The starting design is a 64-residue helical minibinder that rests its first and third helices against the target, a regulator of ribonuclease activity B domain-containing protein from Actinomycetes.

Target sequence: MRSRDNSTGWLRRLFGSRQPAPLDQDRPDLVVVASSFDDVEACSTALDRAAAEDPRWDADAEAVLRHHLRLPASSVADAVSIAAQDGYRPQDADGPASPAEDGATVGLVLQRVQILDALHCSQERSRMAGLAQRLGGSVDGWDATQPARESDPPGD

Starting design: NDEDIDEKLERFYRLAYKYLKDRSRRNLRRFKRYYRYLVRVLRRRGFRYFLIIVIDTFYEVIGQ

Here is the predicted structure of the unmutated complex.
Amino acid sequence: MRSRDNSTGWLRRLFGSRQPAPLDQDRPDLVVVASSFDDVEACSTALDRAAAEDPRWDADAEAVLRHHLRLPASSVADAVSIAAQDGYRPQDADGPASPAEDGATVGLVLQRVQILDALHCSQERSRMAGLAQRLGGSVDGWDATQPARESDPPGD
Amino acid sequence: NDEDIDEKLERFYRLAYKYLKDRSRRNLRRFKRYYRYLVRVLRRRGFRYFLIIVIDTFYEVIGQ
């Protein structure tokens, strides 16, 4: 006789069902909640602003962190391959439409899911700056997206 | 040359995290010492992007 469903059930609920699926980076309801395209702006300053403005950044939830790079077209494949080692994927699987004509510089957005805080954002900003430097490019900035939250009814 | 900077940045963040987990005087001293070294290296190499990031991060960590 076993009367043990309670113990096992809550444990499974904690680990099996409490492990929510990672944020889907392709959700159509993702909105920009944080951004900084100013080289001298600290990540903490941008995140403080994001927590105070609509749509508001939720510091306790995952966000899609996005880095906006500019690279020689010939370097894009290497950038994607290297960044994948740290869990990044390109926003556009097709890559830049402009071929390597004249060694053109193209935009590349690399993104991954994480919970953000100022130090982790700074670390990823630094990682992307290093990637861009090695490949002859630069970083324009970063932003982060989260699902749009359901509006609260007024006065409810 | 460039791979050397990646290793230095990794160490900078490792020391930052160690200080945040244990705010002892020893950990602060190690973090500050490495910060000063890294800033000197980045200024000498003309690595403006990294320099801005490192300075901002240091003051976020110690001056919170």

Binder helix 1 follows a helical stretch of the target from Leu119 to Arg134, laying Tyr13 and Tyr17 on one end while Glu10 and Asp6 form salt bridges with the target's Arg127 and Arg134. Helix 3 spans the same stretch and a neighboring target patch comprising Asp39, Val40, Ala42 and Ser44. All structures and outcomes described here come from computation, not from experiment. Each variant is built on the best design so far, called the reference, and compared with it.

The first variant combines Y13N and E60K. The binder's Tyr13 lies against target residues Leu119, Ser122, Gln123 and Ser126 and hydrogen-bonds to Ser122, while Glu60 hydrogen-bonds to the target's Ser44. The result is a large predicted loss, with no reliable placement of the binder. Asparagine probably cannot cover the surface that the ring does, although the charge reversal may also contribute.

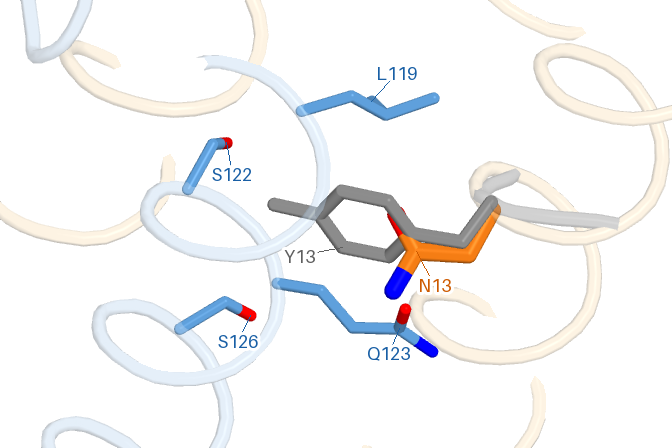
Y13N is overlaid on the reference pose near Leu119, Ser122, Gln123 and Ser126, with the old side chain gray, the new one orange and target residues blue. Here and below, any dashes link polar atoms that lie close in one sampled model; a bond that most other predictions lack is treated as absent in the text.

Y13W and Y17E replace Tyr13 together with Tyr17, which touches the target's Leu119 and hydrogen-bonds to His120 and Gln123. This variant is predicted to bind far worse. No dependable complex emerges, so the cause is uncertain, but tryptophan is bulkier than tyrosine and may not reproduce its bonding to Ser122.

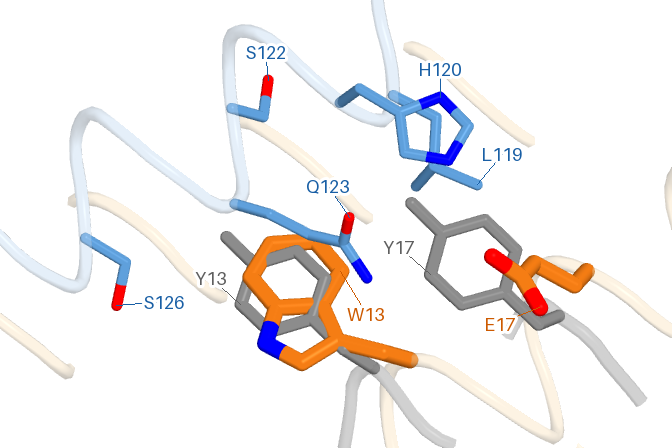
Y13W and Y17E are shown with target residues Leu119, His120, Ser122, Gln123 and Ser126.

On helix 3, Y49Q and D56N alter residues that rest on the target's Ala129 and Ala42, respectively. The pair is predicted to be helpful, and both mutations enter the reference. Those contacts persist, Asn56 adds a hydrogen bond to the backbone of target Val40, and the binder's Ala16 now meets Leu119. An amide can donate a hydrogen bond where a carboxylate cannot, which may explain the gain, though Gln49 could share the credit.

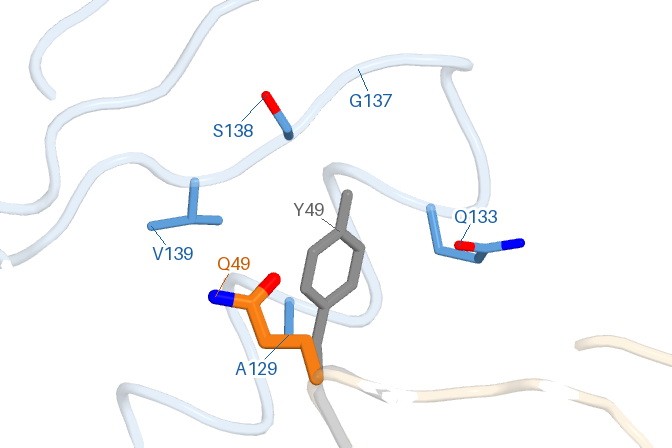
Y49Q is shown beside target residues Ala129, Gln133, Ser138 and Val139.

Y13H and Y17E return to the two tyrosines covering the target from Leu119 to Ser126. The variant is expected to be a weaker binder. His13 touches Ser122 and Gln123 and hydrogen-bonds to Ser126, but loses Leu119 and the bonds to Ser122, while Glu17 keeps only Leu119. A restored salt bridge from binder Glu10 to Arg127 apparently fails to compensate.

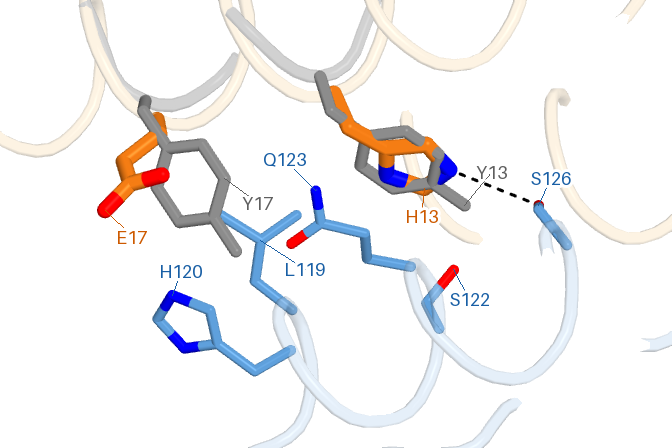
Y13H and Y17E appear against target residues Leu119, His120, Ser122, Gln123 and Ser126.

Q49E and T57K introduce charges where the binder's Gln49 touches Ala129 and its Thr57 hydrogen-bonds to Ser122. By the model, this variant is much less likely to bind, and its position on the target is unresolved. A long lysine may crowd Ser122, or the glutamate may be repelled by the target's Asp39.

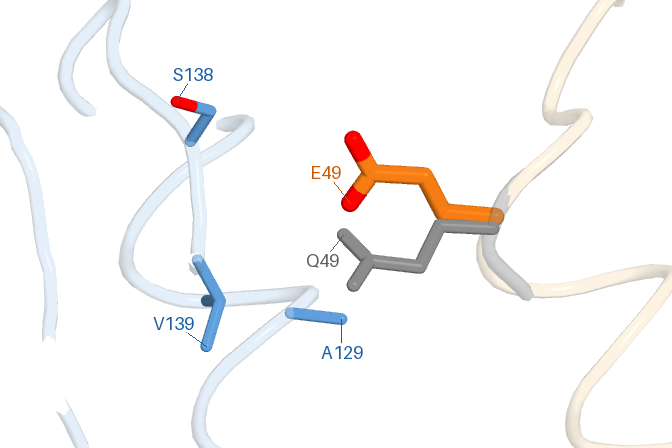
Q49E is laid onto the reference pose near target residues Ala129, Ser138 and Val139.

Y13T and E60K change the ring lying over the target's Ser122 and the glutamate that, in this reference, simply rests on Ser44. Together they are predicted to be very harmful. The model finds no convincing arrangement, plausibly because threonine is too short to replace the ring, but the lysine's effect cannot be separated out.

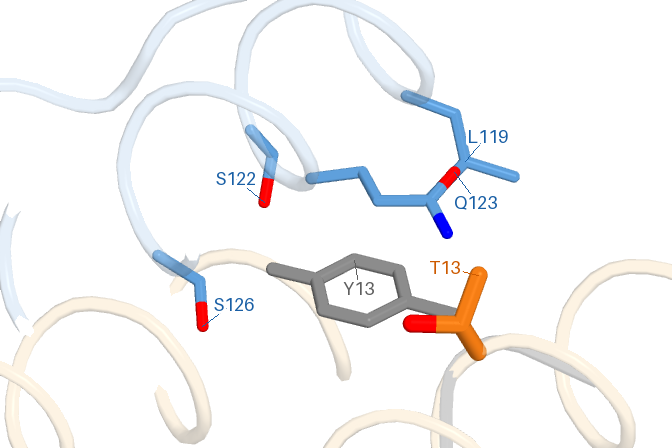
Y13T is superimposed on the reference pose by target residues Leu119, Ser122, Gln123 and Ser126.

D2V alters a binder residue with no stable target contact, and I52E one that leans on the target's Val40. A large predicted loss follows. Val2 reaches the target's Gln133 and Glu52 still touches Val40, so the contacts alone do not explain it. One possibility is the cost of placing a carboxylate against nonpolar Val40 and near acidic Asp39.

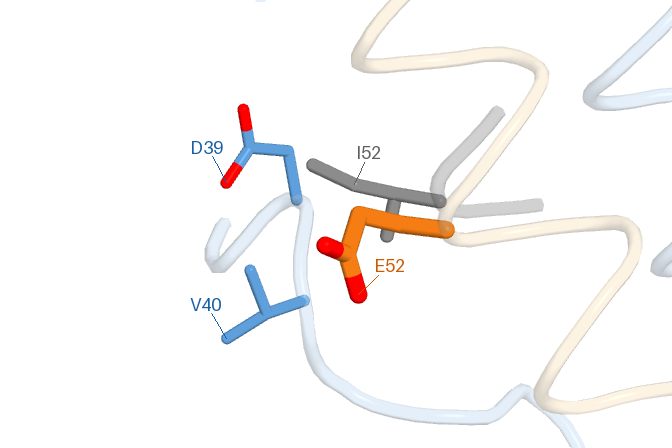
I52E is shown with target residues Asp39 and Val40.

Y13Q and E60G exchange the ring over Ser122 for a flexible amide and remove the side chain touching Ser44. This variant is expected to be a far weaker binder. It has no trustworthy bound structure; lost aromatic packing and glycine's tendency to loosen helices are both plausible causes.

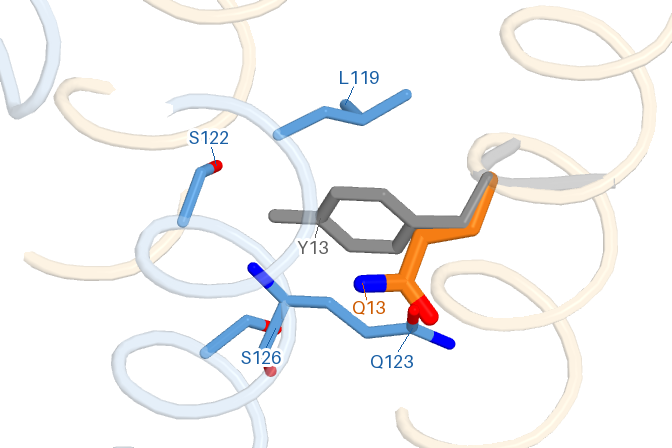
Y13Q is placed on the reference pose among target residues Leu119, Ser122, Gln123 and Ser126.

Y13H alone isolates the tyrosine that spans the target's Leu119 to Ser126. The mutation is predicted to be harmful. Histidine stays against Ser122 and Gln123 and hydrogen-bonds to the Gln123 backbone, but no longer contacts Leu119 or Ser126 or bonds to Ser122. The smaller ring seems unable to match tyrosine's combination of coverage and hydrogen bonding.

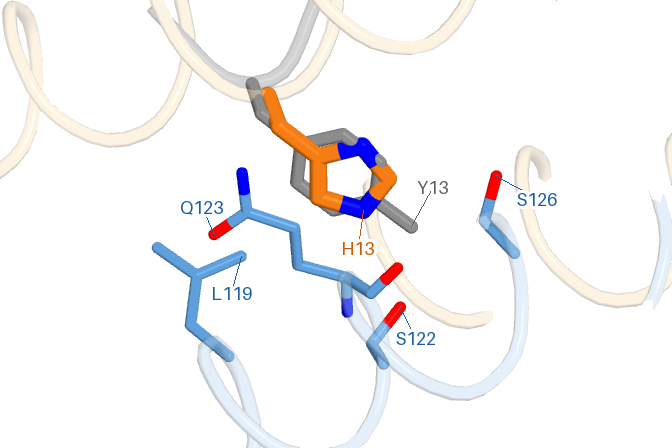
Y13H is shown facing target residues Leu119, Ser122, Gln123 and Ser126.

Y13D and I52H replace the same tyrosine and the isoleucine on the target's Val40. Binding is predicted to be far worse, and no well-defined complex forms in the model. Each helix trades a largely nonpolar side chain for a more polar one, so packing may suffer on both.

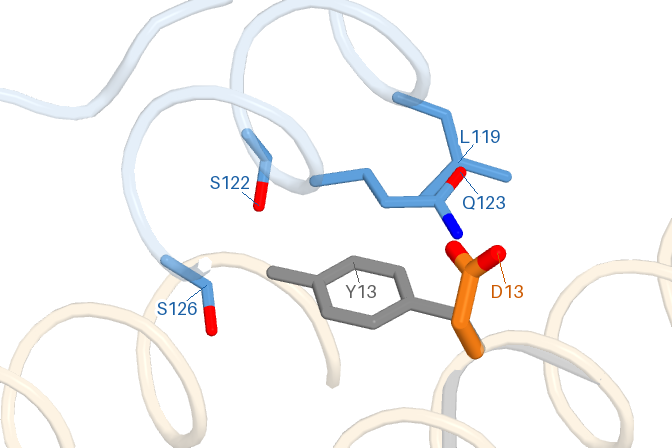
Y13D is overlaid on the reference pose with target residues Leu119, Ser122, Gln123 and Ser126.

Y17M removes the tyrosine bonded to the target's His120 and Gln123, while I53T shortens a side chain lying on Arg125 and Ser126. The predicted loss is large. Met17 retains only Leu119, and Thr53 merely grazes Ser122, Arg125 and Ser126, although binder Tyr13 gains a hydrogen bond to Ser126. Looser packing at position 53 is a likely factor, perhaps compounded by the change at 17.

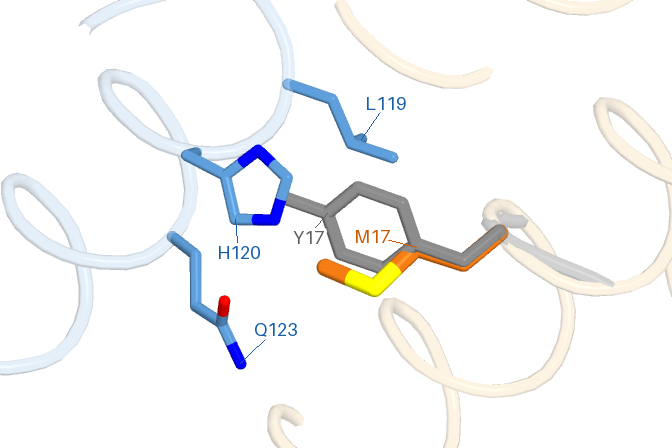
Y17M is shown near target residues Leu119, His120 and Gln123, with the old binder laid onto the new pose.

In the variant carrying D2T and R48E, the original Asp2 has no lasting partner, whereas Arg48 forms a salt bridge with the target's Asp39. The model makes this design less likely to bind. Thr2 touches Gln133, but Glu48 makes no consistent contact. Turning an attraction to Asp39 into a possible repulsion may be responsible.

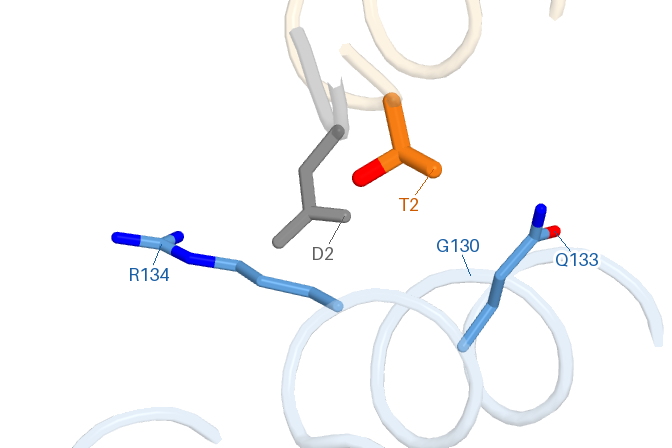
D2T appears beside target residues Gly130, Gln133 and Arg134.

Y13T and I53Q alter two binder residues that meet the target's Ser126 from different helices. The combination is predicted to be very harmful and yields no credible binding geometry. The tyrosine and isoleucine probably form a central packing surface that these polar replacements cannot supply.

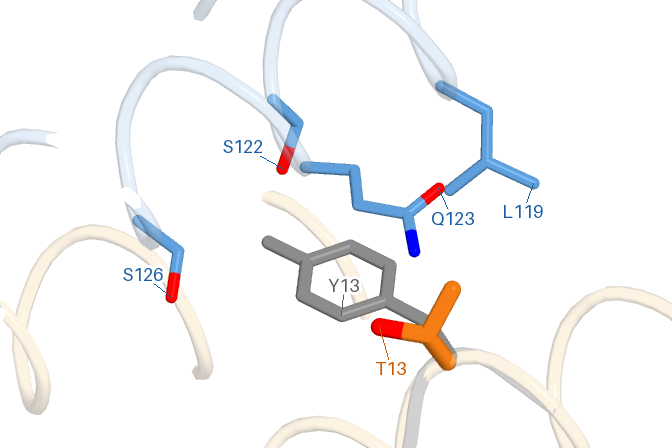
Y13T is set on the reference pose near target residues Leu119, Ser122, Gln123 and Ser126.

I53T and N56D change the isoleucine on Arg125 and Ser126 and the asparagine bonded to the Val40 backbone. A much weaker binder is expected, and the model cannot place it with confidence. Because the starting design accommodates Asp56, suspicion falls mainly on Thr53, though losing the amide may add to the cost.

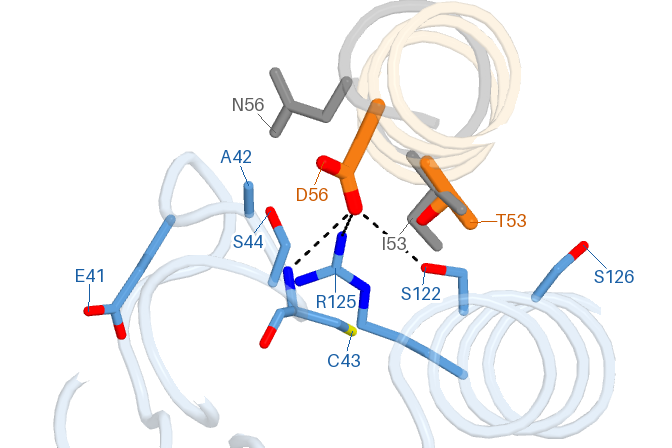
N56D and I53T are shown with target residues including Ala42, Ser44, Arg125 and Ser126.

Y17E and E60D replace the tyrosine contacting Leu119, His120 and Gln123 and shorten the acid resting on Ser44. This variant is predicted to bind better and becomes the reference. Glu17 touches Leu119 and hydrogen-bonds to His120, while Asp60 hydrogen-bonds to Ser44. The shorter acid may sit better beside the serine, but either mutation could drive the gain. The earlier losses involving Y17E now seem more attributable to position 13.

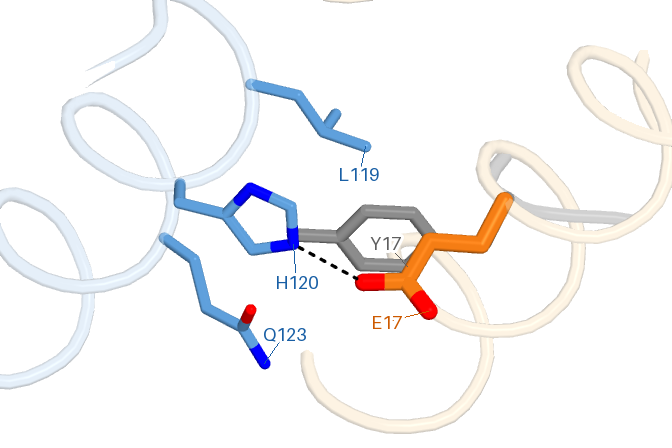
Y17E is shown next to target residues Leu119, His120 and Gln123.

I52T and D60N modify the binder's contact with Val40 and its hydrogen bond to Ser44. The outcome is a predicted loss. Both interactions survive, and binder Tyr13 adds a hydrogen bond to Ser126, so the contacts offer no clear explanation. Reduced nonpolar surface at 52 or the missing charge at 60 may matter.

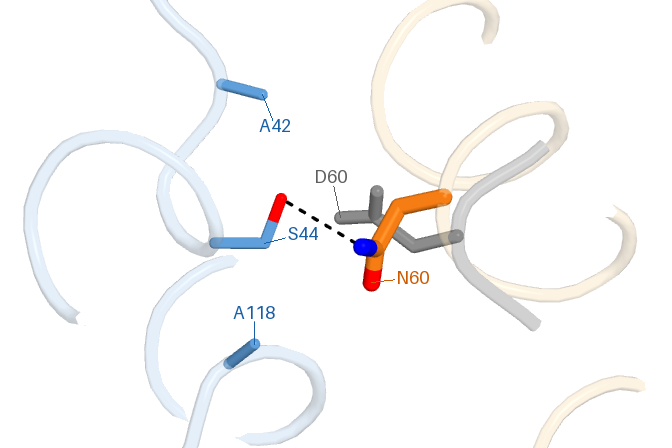
D60N appears with target residues Ala42, Ser44 and Ala118.

F50L changes only the phenylalanine lying on the target's Ala129 and Gly130. The variant is expected to be a stronger binder, and Leu50 is carried forward. Leucine sits against Ser126 and Ala129, and its backbone hydrogen-bonds to Gln133. The binder's Leu9 and Leu20 now reach Ser126 and Leu119, respectively, and Tyr13 trades its bond to the Ser122 side chain for one to Ser126. Meanwhile, Arg48 loses its salt bridge and Gln49 leaves Ala129. The smaller side chain probably lets both helices settle into a better fit.

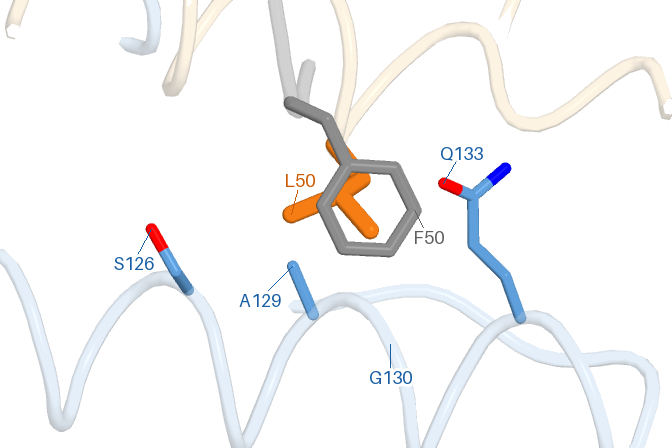
F50L is shown against target residues Ser126, Ala129, Gly130 and Gln133.

Y13Q and F47M replace the tyrosine bonded to Ser126 and the Ser122 backbone, along with a loop phenylalanine resting on the target's Gln133 and Arg134. By the model, binding becomes far less likely, with no reliable complex to inspect. The pattern at position 13 suggests the missing tyrosine as a cause, but Met47 may contribute.

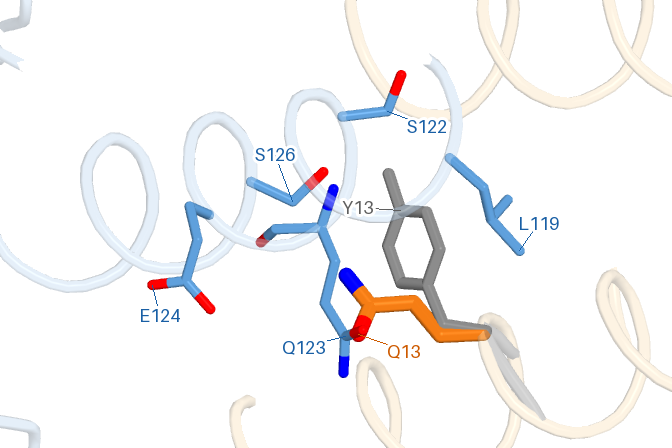
Y13Q is laid onto the reference pose near target residues Leu119, Ser122, Gln123 and Ser126.

The best design overall carries Y17E, Y49Q, F50L, D56N and E60D. It is predicted to bind far better than the starting design, and its interface is modelled with confidence.

Final design: NDEDIDEKLERFYRLAEKYLKDRSRRNLRRFKRYYRYLVRVLRRRGFRQLLIIVINTFYDVIGQ

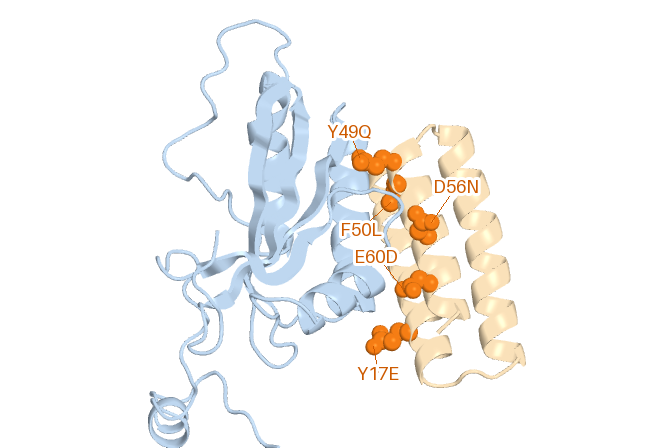
The final complex shows the target in pale blue and the binder in pale orange, with side chains that differ from the start as orange spheres.

Against this target, the predictions favor a binder with close packing on the helix from Leu119 to Arg134. Binder position 13 suits tyrosine, whose ring covers Leu119 to Ser126 while the residue hydrogen-bonds to Ser126 and the Ser122 backbone. Every variant replacing it is a predicted loss, although only histidine is tested alone. Leucine is preferred to phenylalanine at 50, and paired mutations suggest keeping isoleucine at 52 and 53. The binder's Leu9, Leu20 and Phe47 extend this nonpolar surface.

Around that center, the predictions favor polar side chains that match nearby target groups. In the final model, the binder's Asp6 pairs with Arg134, Gln49 hydrogen-bonds to Asp39 and the Val139 backbone, Asn56 rests on Val40, and Asp60 hydrogen-bonds to Ser44, while position 17 accepts glutamate. The changes to avoid, judging mostly from paired mutations, are replacing Tyr13, making 52 or 53 polar, putting lysine at 57 or 60, and adding acids at 48, 49 or 52 near the target's Asp39.